A binder for this N-(5'-phosphoribosyl)anthranilate isomerase faces a mixed surface, with acidic, basic and nonpolar side chains spread over strands and loops. Covering such a site displaces water, so any polar group that becomes buried needs a new partner.

Target sequence: MGVEIKFCGLTRADDARVALSLGAAYLGFILAPSPRRLTLEQGAALLASLDAGATAPPARRARRVGVVAGADVRSIVQAVDTLGLDVVQLHGVDDERLVPALRAATRAQLWSVVHVGADGVDEKRLTSAARADGVVLDAKVDGVLGGTGRAFDWARVARAVDPFRGVRPIILAGGLRPDNVARAIALFAPDVVDVSSGVEAAPGCKDPARMRAFADAVHGAGGR

Starting nanobody: QVQLVESGGGLVQPGGSLRLSCAASGFTLSSYEMYWVRQAPGKGPEWLSHMSSGSGGTKYTDSVKGRFTISRDNAKNTLYLQMNSLKPDDTAVYYCVASEDEDYLEPYWGQGTQVTVSS

Modelled complex:
Amino acid sequence: MGVEIKFCGLTRADDARVALSLGAAYLGFILAPSPRRLTLEQGAALLASLDAGATAPPARRARRVGVVAGADVRSIVQAVDTLGLDVVQLHGVDDERLVPALRAATRAQLWSVVHVGADGVDEKRLTSAARADGVVLDAKVDGVLGGTGRAFDWARVARAVDPFRGVRPIILAGGLRPDNVARAIALFAPDVVDVSSGVEAAPGCKDPARMRAFADAVHGAGGR
Amino acid sequence: QVQLVESGGGLVQPGGSLRLSCAASGFTLSSYEMYWVRQAPGKGPEWLSHMSSGSGGTKYTDSVKGRFTISRDNAKNTLYLQMNSLKPDDTAVYYCVASEDEDYLEPYWGQGTQVTVSS
């Protein structure tokens, strides 16, 4: 069981097809303001185009992730229903109220984002994220792996997320690229690696060669 | 408090050049994902260029690739957009945008600087 791949910020059906051909476990669609944003109408059209051209089984080969920020329960449920989302990724929300309300309103899995910076992780945010089905660590991997000269206490971060290991997915995000993902996997031992701009030719437009290089790096690290 | 202040806009003839500056305060510019965005009258925002945090890798949309260059000066905590071979279609308000991560959806925006390309 190797590390799974999420390609996020998909805006074009052809990019999503490349992601599927590379064995992506997750396809990510950003529904809030972003250079990569899709409206529900645009997302539905993209997914309809993808389904029409596919001979592969639905959902089981790649799960659909909707990325939201500051959205209420009603709008999130509408997105889940409209796009057939398997996962909702939650940015900047009060997990104590929102997650229980969403669990009552939808069967989609819920992922909470936790930012990891030079000062470590926000303990209150991490406690709230424990209510979710998965934890997205936005680790700014370049700062960690690139030798910025600042001490970074990965032992504290690793210890803080240890209760989730084997119980809930750990999704690593934040500046991942083909040239750093294998080292990030070795350092973090994540269940999922999540890439967006690191495989783009322009904001919102993926580069197939970079996507392939990313997948190759992940599969090589996972096959050791 | 995060602040971004753009400058360097103005009136320029077609084919001309301008350099926009974005002075950042309240954060270390190289730790953020940085973008240049423009908004022409009656149009939605167009995300022109991106500089990644840390490494400083750059990306451009097709409409400006080869003509515009994003750069930064970490000592001055300032982002730049060098704009060459300007066209009337480049007329817009230009914004500097900062985000803590590549997928984070609550970016900080500057107040914008007007660029007008006209005879």
């Amino acid at each position: 069981m190797g590390v799974e791949i999420k390609f996020c910020g998909l805006t074009r059906a052809d990019d999503a097809r490349v992601a599927l051909s590379l064995g992506a476990a997750y396809l990510g669609f950003i529904l809030a303001p972003s250079p990569r944003r899709l409206t529900l109408e645009q997302g539905a059209a993209l997914l309809a185009s993808l389904d029409a051209g596919a001979t592969a089984p639905p959902a089981r080969r790649a799960r659909r992730v909707g990325v939201v920020a500051g959205a209420d329960v009603r709008s999130i449920v509408q997105a889940v229903d409209t796009l057939g989302l398997d996962v909702v990724q939650l940015h900047g929300v009060d997990d104590e109220r929102l997650v229980p309300a969403l669990r009552a309103a939808t069967r989609a899995q819920l992922w909470s984002v936790v930012h990891v910076g030079a000062d470590g992780v926000d303990e209150k945010r991490l406690t709230s994220a424990a209510r979710a089905d998965g934890v997205v660590l936005d680790a700014k991997v370049d700062g960690v792996l690139g030798g910025t000269g600042r001490a970074f206490d990965w032992a504290r971060v690793a210890r803080a997320v240890d209760p989730f290991r084997g119980v809930r997915p750990i999704i690593l995000a934040g500046g991942l690229r083909p040239d750093n993902v294998a080292r990030a996997i070795a350092l973090f031992a994540p269940d999922v690696v999540d890439v967006s701009s690191g495989v783009e030719a322009a904001p919102g437009c993926k580069d197939p060669a970079r996507m392939r290089a990313f997948a190759d790096a992940v599969h090589g690290a996972g096959g050791r | 408090q995060v602040q971004l202040v753009e400058s360097g806009g103005g009136l320029v003839q077609p084919g001309g050049s301008l350099r926009l500056s974005c002075a950042a305060s309240g954060f270390t510019l190289s730790s953020y994902e940085m973008y240049w965005v423009r908004q022409a009258p009656g149009k939605g925002p167009e995300w022109l260029s991106h500089m990644s945090s840390g490494s400083g890798g750059t990306k451009y949309t097709d409409s400006v690739k080869g003509r515009f260059t994003i750069s930064r000066d970490n000592a001055k905590n300032t982002l730049y957009l060098q704009m060459n071979s300007l066209k009337p279609d480049d007329t817009a308000v230009y914004y500097c945008v900062a985000s803590e991560d590549e997928d984070y959806l609550e970016p900080y925006w500057g107040q914008g600087t007007q660029v007008t390309v006209s005879s």

Residues are numbered sequentially along each chain, not by an antibody scheme. All structures and outcomes here are computed predictions, untested by experiment. Each step makes one or more swaps in the incumbent, the best nanobody so far.

## Step 1: Asp103Pro

Asp103Pro alters the binder's CDR3. The model cannot place the starting nanobody reliably, so the old residue has no known partners. The swap is predicted to be deleterious, and the placement remains too uncertain to say why.

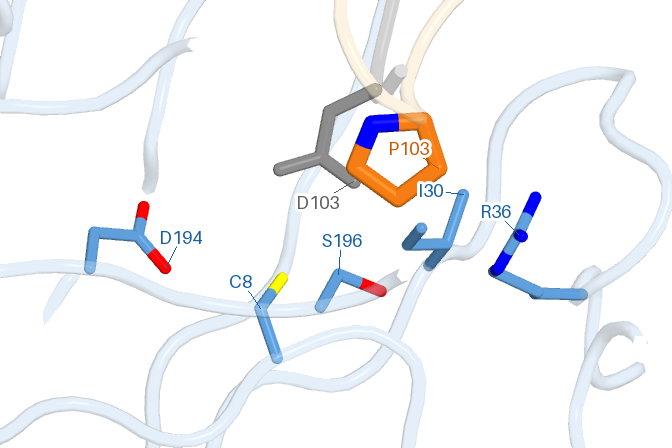
Asp103Pro near target Cys8, Arg36 and Asp194, with the old side chain gray, the new one orange and target residues blue. Each close-up shows one of several predicted models, with close polar atoms joined by dashes; the text counts only contacts that most of the models share.

## Step 2: Asp101Leu

Asp101Leu makes another CDR3 acid, also without assignable contacts, hydrophobic. Predicted affinity decreases, with no dependable pose to explain it.

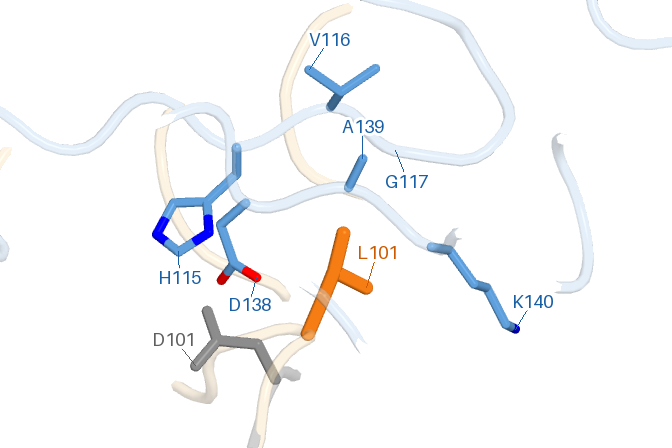
Asp101Leu near target Asp138 and Lys140.

## Step 3: Leu105Val

Leu105Val shortens a CDR3 side chain whose partners are unknown. The swap is predicted to be neutral, and the docking stays unresolved.

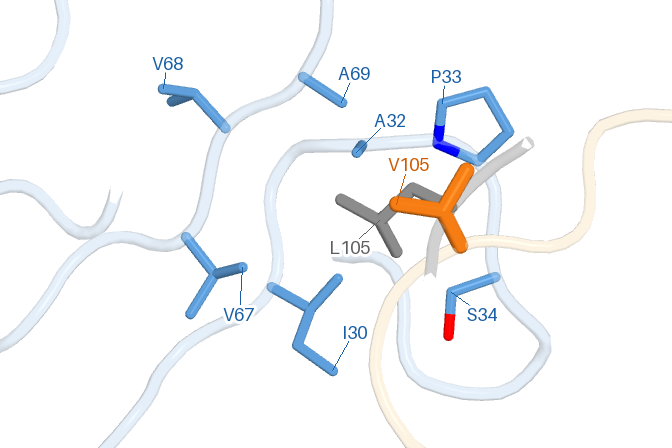
Leu105Val near target Ile30, Ala32 and Ala69.

## Step 4: Glu102Tyr

Glu102Tyr trades a CDR3 acid of uncertain placement for an aromatic ring. The variant comes out behind in the prediction and offers no trustworthy contacts.

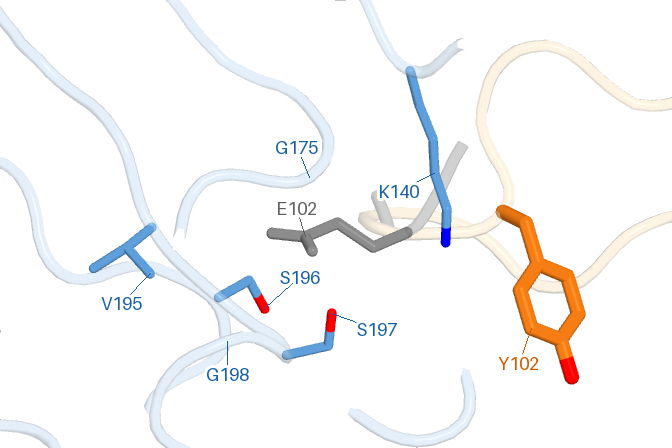
Glu102Tyr near target Lys140, Ser196 and Ser197.

## Step 5: Glu102Tyr and Tyr104Phe

Glu102Tyr returns alongside Tyr104Phe, which removes a CDR3 hydroxyl; neither old residue has established contacts. The pair is predicted to diminish binding, as Glu102Tyr did alone, and no clear pose emerges.

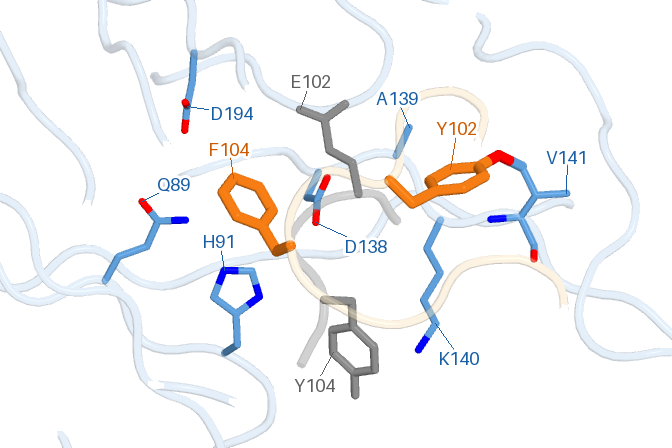
Glu102Tyr and Tyr104Phe near target His91, Asp138 and Lys140.

## Step 6: Tyr35Gln and Glu102Asp

Tyr35Gln removes a CDR1 ring while Glu102Asp shortens the CDR3 acid, both at positions with unknown partners. This nanobody is less likely to bind, by the model. Its placement is still unsettled, and the swaps' effects cannot be separated.

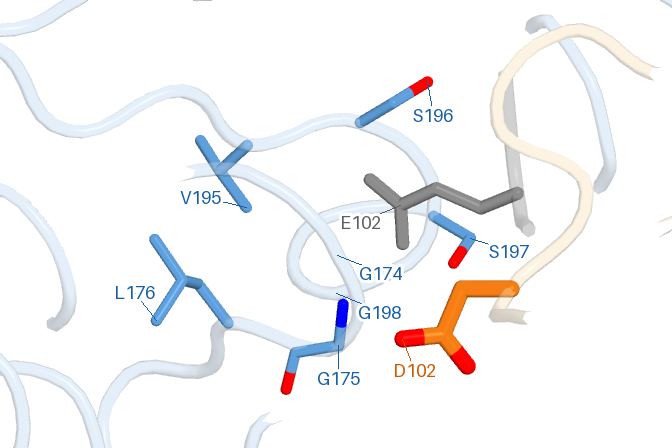
Glu102Asp near target Gly175, Ser196 and Ser197.

## Step 7: Ser31Arg

Ser31Arg adds a positive charge to CDR1, replacing a serine with no defined contacts. Predicted affinity is about unchanged and the pose stays doubtful, so the starting nanobody remains the incumbent.

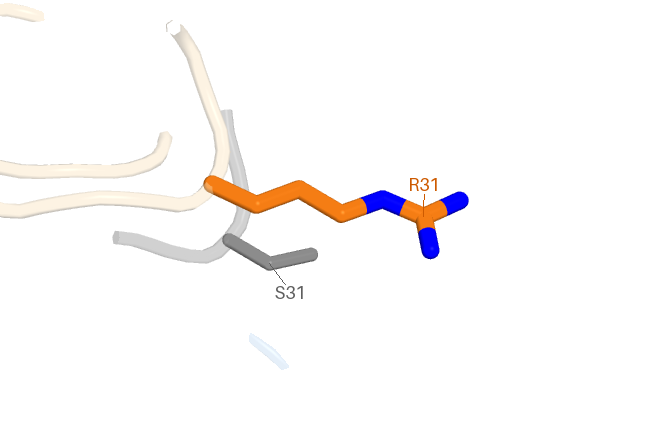
Ser31Arg, with no target residue close enough to draw.

## Step 8: Asp103Tyr

Asp103Tyr puts a large, uncharged ring in place of the CDR3 aspartate, whose partners are still undefined. The swap is predicted to be beneficial and is carried forward.

The model now settles on a pose. Tyr103 rests against the target's Cys8, His91 and Ala173 and hydrogen-bonds to its Asp194. Tyrosine probably suits this pocket because its ring covers nonpolar surface while its hydroxyl satisfies an acid that aspartate would tend to repel.

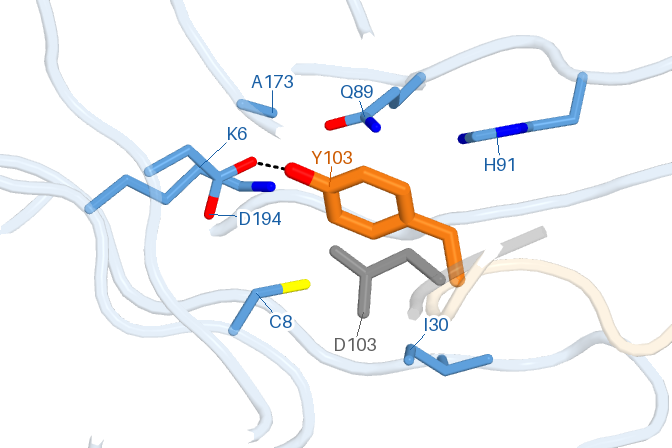
Asp103Tyr among target Cys8, His91, Ala173 and Asp194.

## Step 9: Glu102Asp and Leu105Ile

Glu102Asp and Leu105Ile are conservative CDR3 swaps. Glu102 lies against the target's Ser197, hydrogen-bonding to its side chain and backbone, while Leu105 only grazes target Pro33 and Ser34. Predicted affinity increases, and both swaps join the incumbent.

Asp102 keeps those bonds, touches target Ser196 and adds a backbone hydrogen bond to target Arg36. Ile105 nestles against target Ala69 and His91. Elsewhere, binder Asp101 and Tyr103 gain contact with target Asp138 and Gln89, respectively, while binder Trp47 leaves target Ser34. The loop may sit more snugly, though neither swap can claim sole credit.

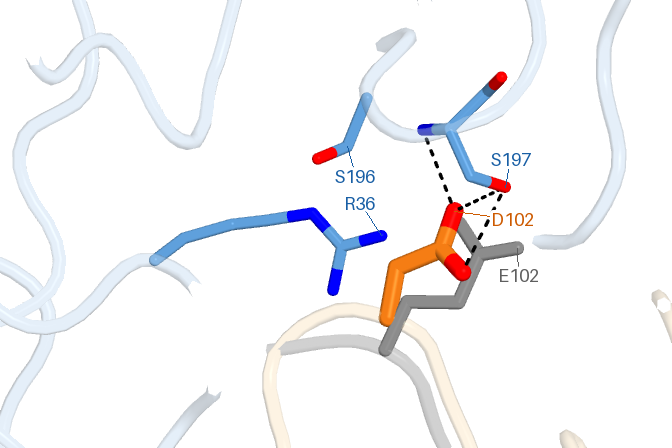
Glu102Asp beside target Arg36, Ser196 and Ser197.

## Step 10: Tyr103Lys

Tyr103Lys replaces the ring that now contacts the target's Cys8, Val67, Gln89, His91, Asp138 and Ala173 and hydrogen-bonds to its Asp194. The variant comes out far behind in the prediction.

Lys103 forms a salt bridge with Asp194, but it approaches the target's positive Lys6 and gives up much of the ring's packing. The ion pair apparently cannot pay for that repulsion and the poorer fit.

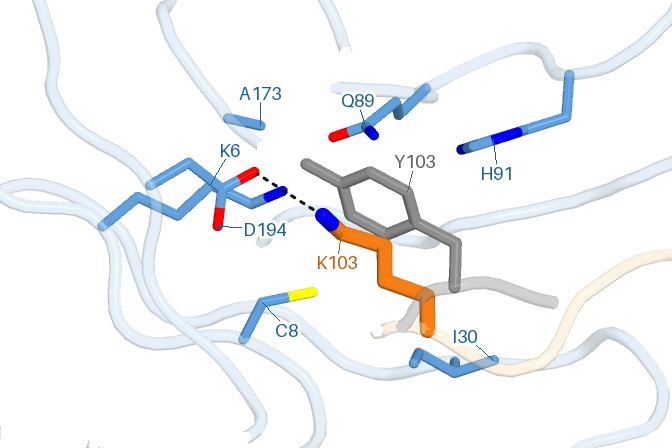
Tyr103Lys among target Lys6, Cys8, Ile30 and Asp194.

## Step 11: Tyr104Gly

Tyr104Gly deletes a CDR3 side chain that merely brushes the target's Ala32, Pro33 and Ser34. This is predicted to boost binding greatly, and the variant becomes the incumbent.

Gly104 itself makes only glancing contact with the target loop from Pro33 to Arg36. However, binder Tyr103 gains contact with target Ile30 and a backbone hydrogen bond to Ser34, and binder His50 meets target Pro203. Some of the previous gains, at target Asp138, Ser196 and Gln89, disappear. Glycine's small size and flexibility probably let its neighbors settle better.

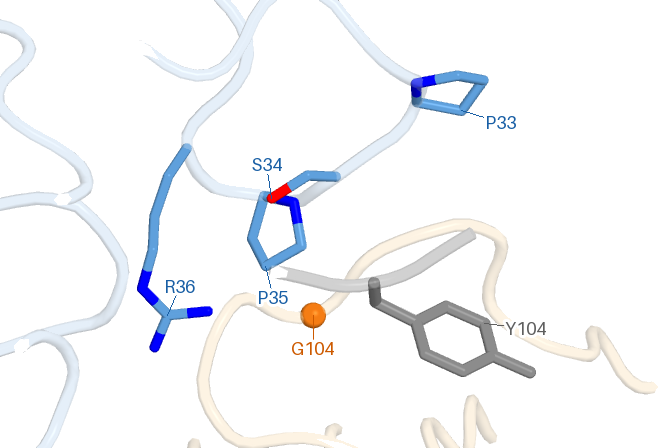
Tyr104Gly beside target Pro33, Ser34, Pro35 and Arg36.

## Step 12: Tyr35Pro and Ser53Thr

Tyr35Pro in CDR1 accompanies Ser53Thr in CDR2. The binder's Tyr35 leans on target Pro35 and Pro203 and hydrogen-bonds to target Arg36, whereas Ser53 has no lasting contact. Predicted affinity decreases sharply.

Neither new residue engages the target consistently. Binder Lys59 also loses its hold on target Ser197 and Glu200, and Tyr103 its backbone bond to Arg36. Losing the ring is the likelier cause, though it is not tested alone.

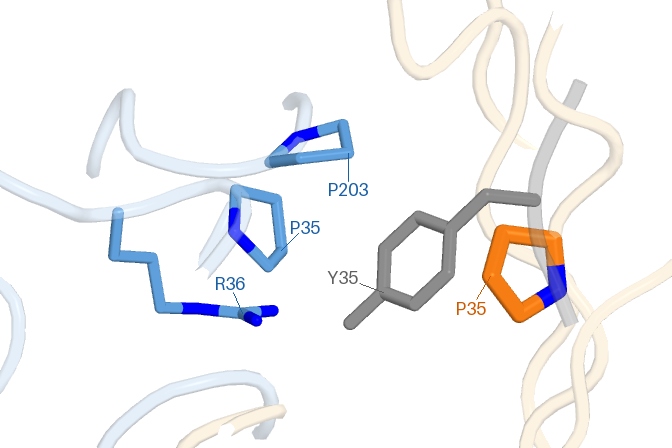
Tyr35Pro beside target Pro35, Arg36 and Pro203.

## Step 13: Ser31Asn

Ser31Asn changes a CDR1 residue whose backbone hydrogen-bonds to the target's Lys140. The variant comes out level in the prediction, so serine stays. Asn31 keeps the same bond, which plausibly depends little on the side chain.

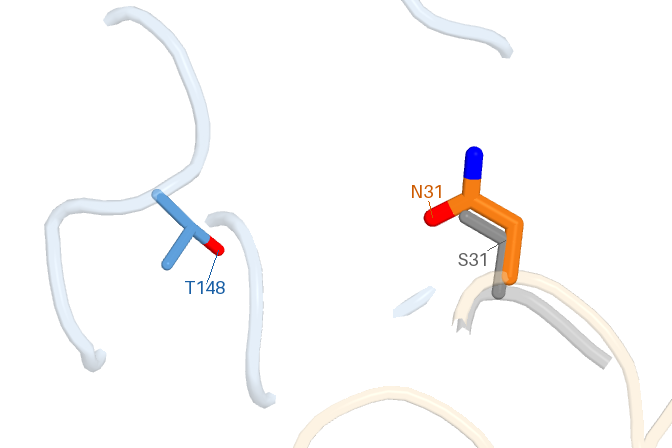
Ser31Asn near target Thr148.

## Step 14: Tyr103Asp

Tyr103Asp restores the original acid. The tyrosine currently touches the target's Cys8, Ile30 and His91, hydrogen-bonds to Gln89 and Asp194, and bonds through its backbone to Ser34 and Arg36. The reversal is predicted to be deleterious.

Asp103 retains the backbone bonds and the Ile30 contact, and hydrogen-bonds to target Ser196, but loses the other partners. It seems too short to fill the pocket.

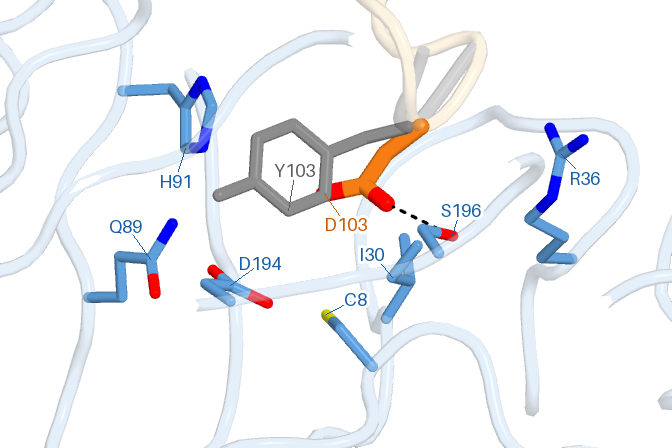
Tyr103Asp among target Ile30, Gln89, Ser196 and Asp194.

## Step 15: Ser31Ala and Asp102Leu

Ser31Ala and Asp102Leu make a CDR1 and a CDR3 position nonpolar. Ser31 has its backbone bond to target Lys140, and Asp102 sits against target Ser197. The result is much less likely to bind, by the model.

Ala31 preserves the bond. Leu102 instead contacts target Asp138, Lys140 and Gly174, and binder His50 parts from target Pro203. Since other swaps at position 31 were neutral, suspicion falls on leucine in these polar surroundings, without proof.

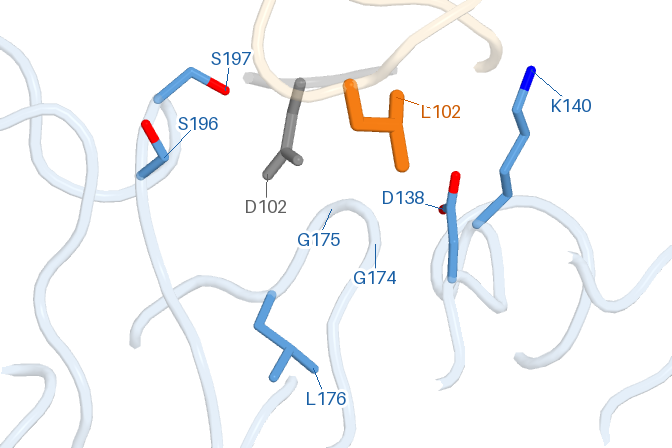
Asp102Leu among target Asp138, Lys140, Gly174 and Ser197.

## Step 16: Asp102Glu and Gly104Tyr

Asp102Glu and Gly104Tyr bring back starting residues in CDR3. Asp102 adjoins target Ser197, and Gly104 skims the target loop from Pro33 to Arg36. Together they are predicted to diminish binding severely.

Glu102 hydrogen-bonds to target Arg36, Gly175 and Ser197, and Tyr104 presses on target Pro33, Ser34 and Pro35. Yet binder Tyr35 and Trp47 lose target Pro203, and Tyr103 loses its backbone bond to Arg36. Bulk at position 104 probably disturbs the wider interface, consistent with step 11, although glutamate may contribute.

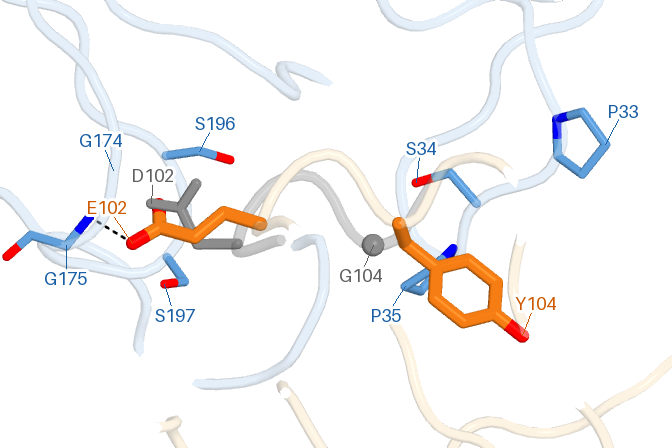
Asp102Glu and Gly104Tyr near target Pro33, Pro35, Gly175 and Ser197.

## Step 17: Gly54Asn and Pro107Gly

Gly54Asn enlarges a CDR2 residue that lightly touches target Thr148, while Pro107Gly removes a CDR3 ring resting on target Pro33. Predicted affinity decreases steeply.

Asn54 meets target Asp142, Gly107 holds no stable contact, and binder Trp47 shifts from target Pro203 to Ser34. A looser CDR3 or a crowded CDR2 could be responsible.

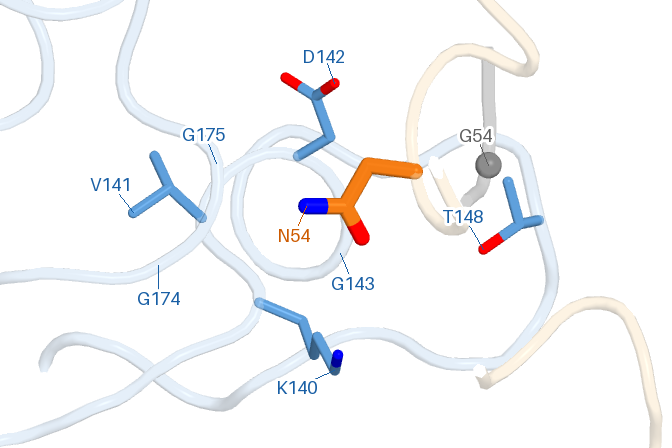
Gly54Asn near target Asp142 and Thr148.

## What the predictions favor

The best design is the incumbent from step 11, carrying Glu102Asp, Asp103Tyr, Tyr104Gly and Leu105Ile. It comes out far ahead of the start in the prediction, with a confidently modelled interface.

Final nanobody: QVQLVESGGGLVQPGGSLRLSCAASGFTLSSYEMYWVRQAPGKGPEWLSHMSSGSGGTKYTDSVKGRFTISRDNAKNTLYLQMNSLKPDDTAVYYCVASEDDYGIEPYWGQGTQVTVSS

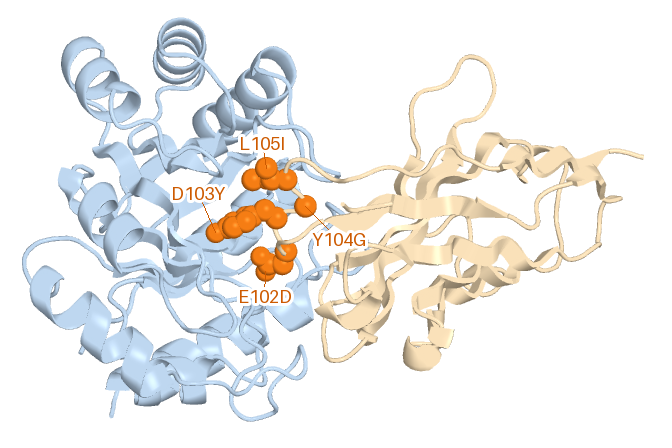
The final complex, with the target pale blue, the binder pale orange and side chains that differ from the start as orange spheres.

The predictions favor tyrosine at binder position 103, its ring against target Cys8, Ile30 and His91 and its hydroxyl bonding to Gln89 and Asp194, with glycine beside it at 104. Less directly, they support a short acid at 102 by target Ser197 and a branched hydrophobic residue at 105 against target Ile30, Ala32 and His91.

Around this core, the modelled interface relies on rings meeting target prolines: binder Tyr35 and Trp47 cover Pro35 and Pro203, His50 touches Pro203, and Pro107 meets Pro33. Binder Lys59 bonds to the backbone of target Ser197, while the backbones of binder Ser31 and Glu100 hold target Lys140. Position 31 appears tolerant.

The predictions argue against charge or proline at binder position 103, bulk at 104, large hydrophobic side chains at 101 or 102 and, more tentatively, removing the rings at 35 or 107.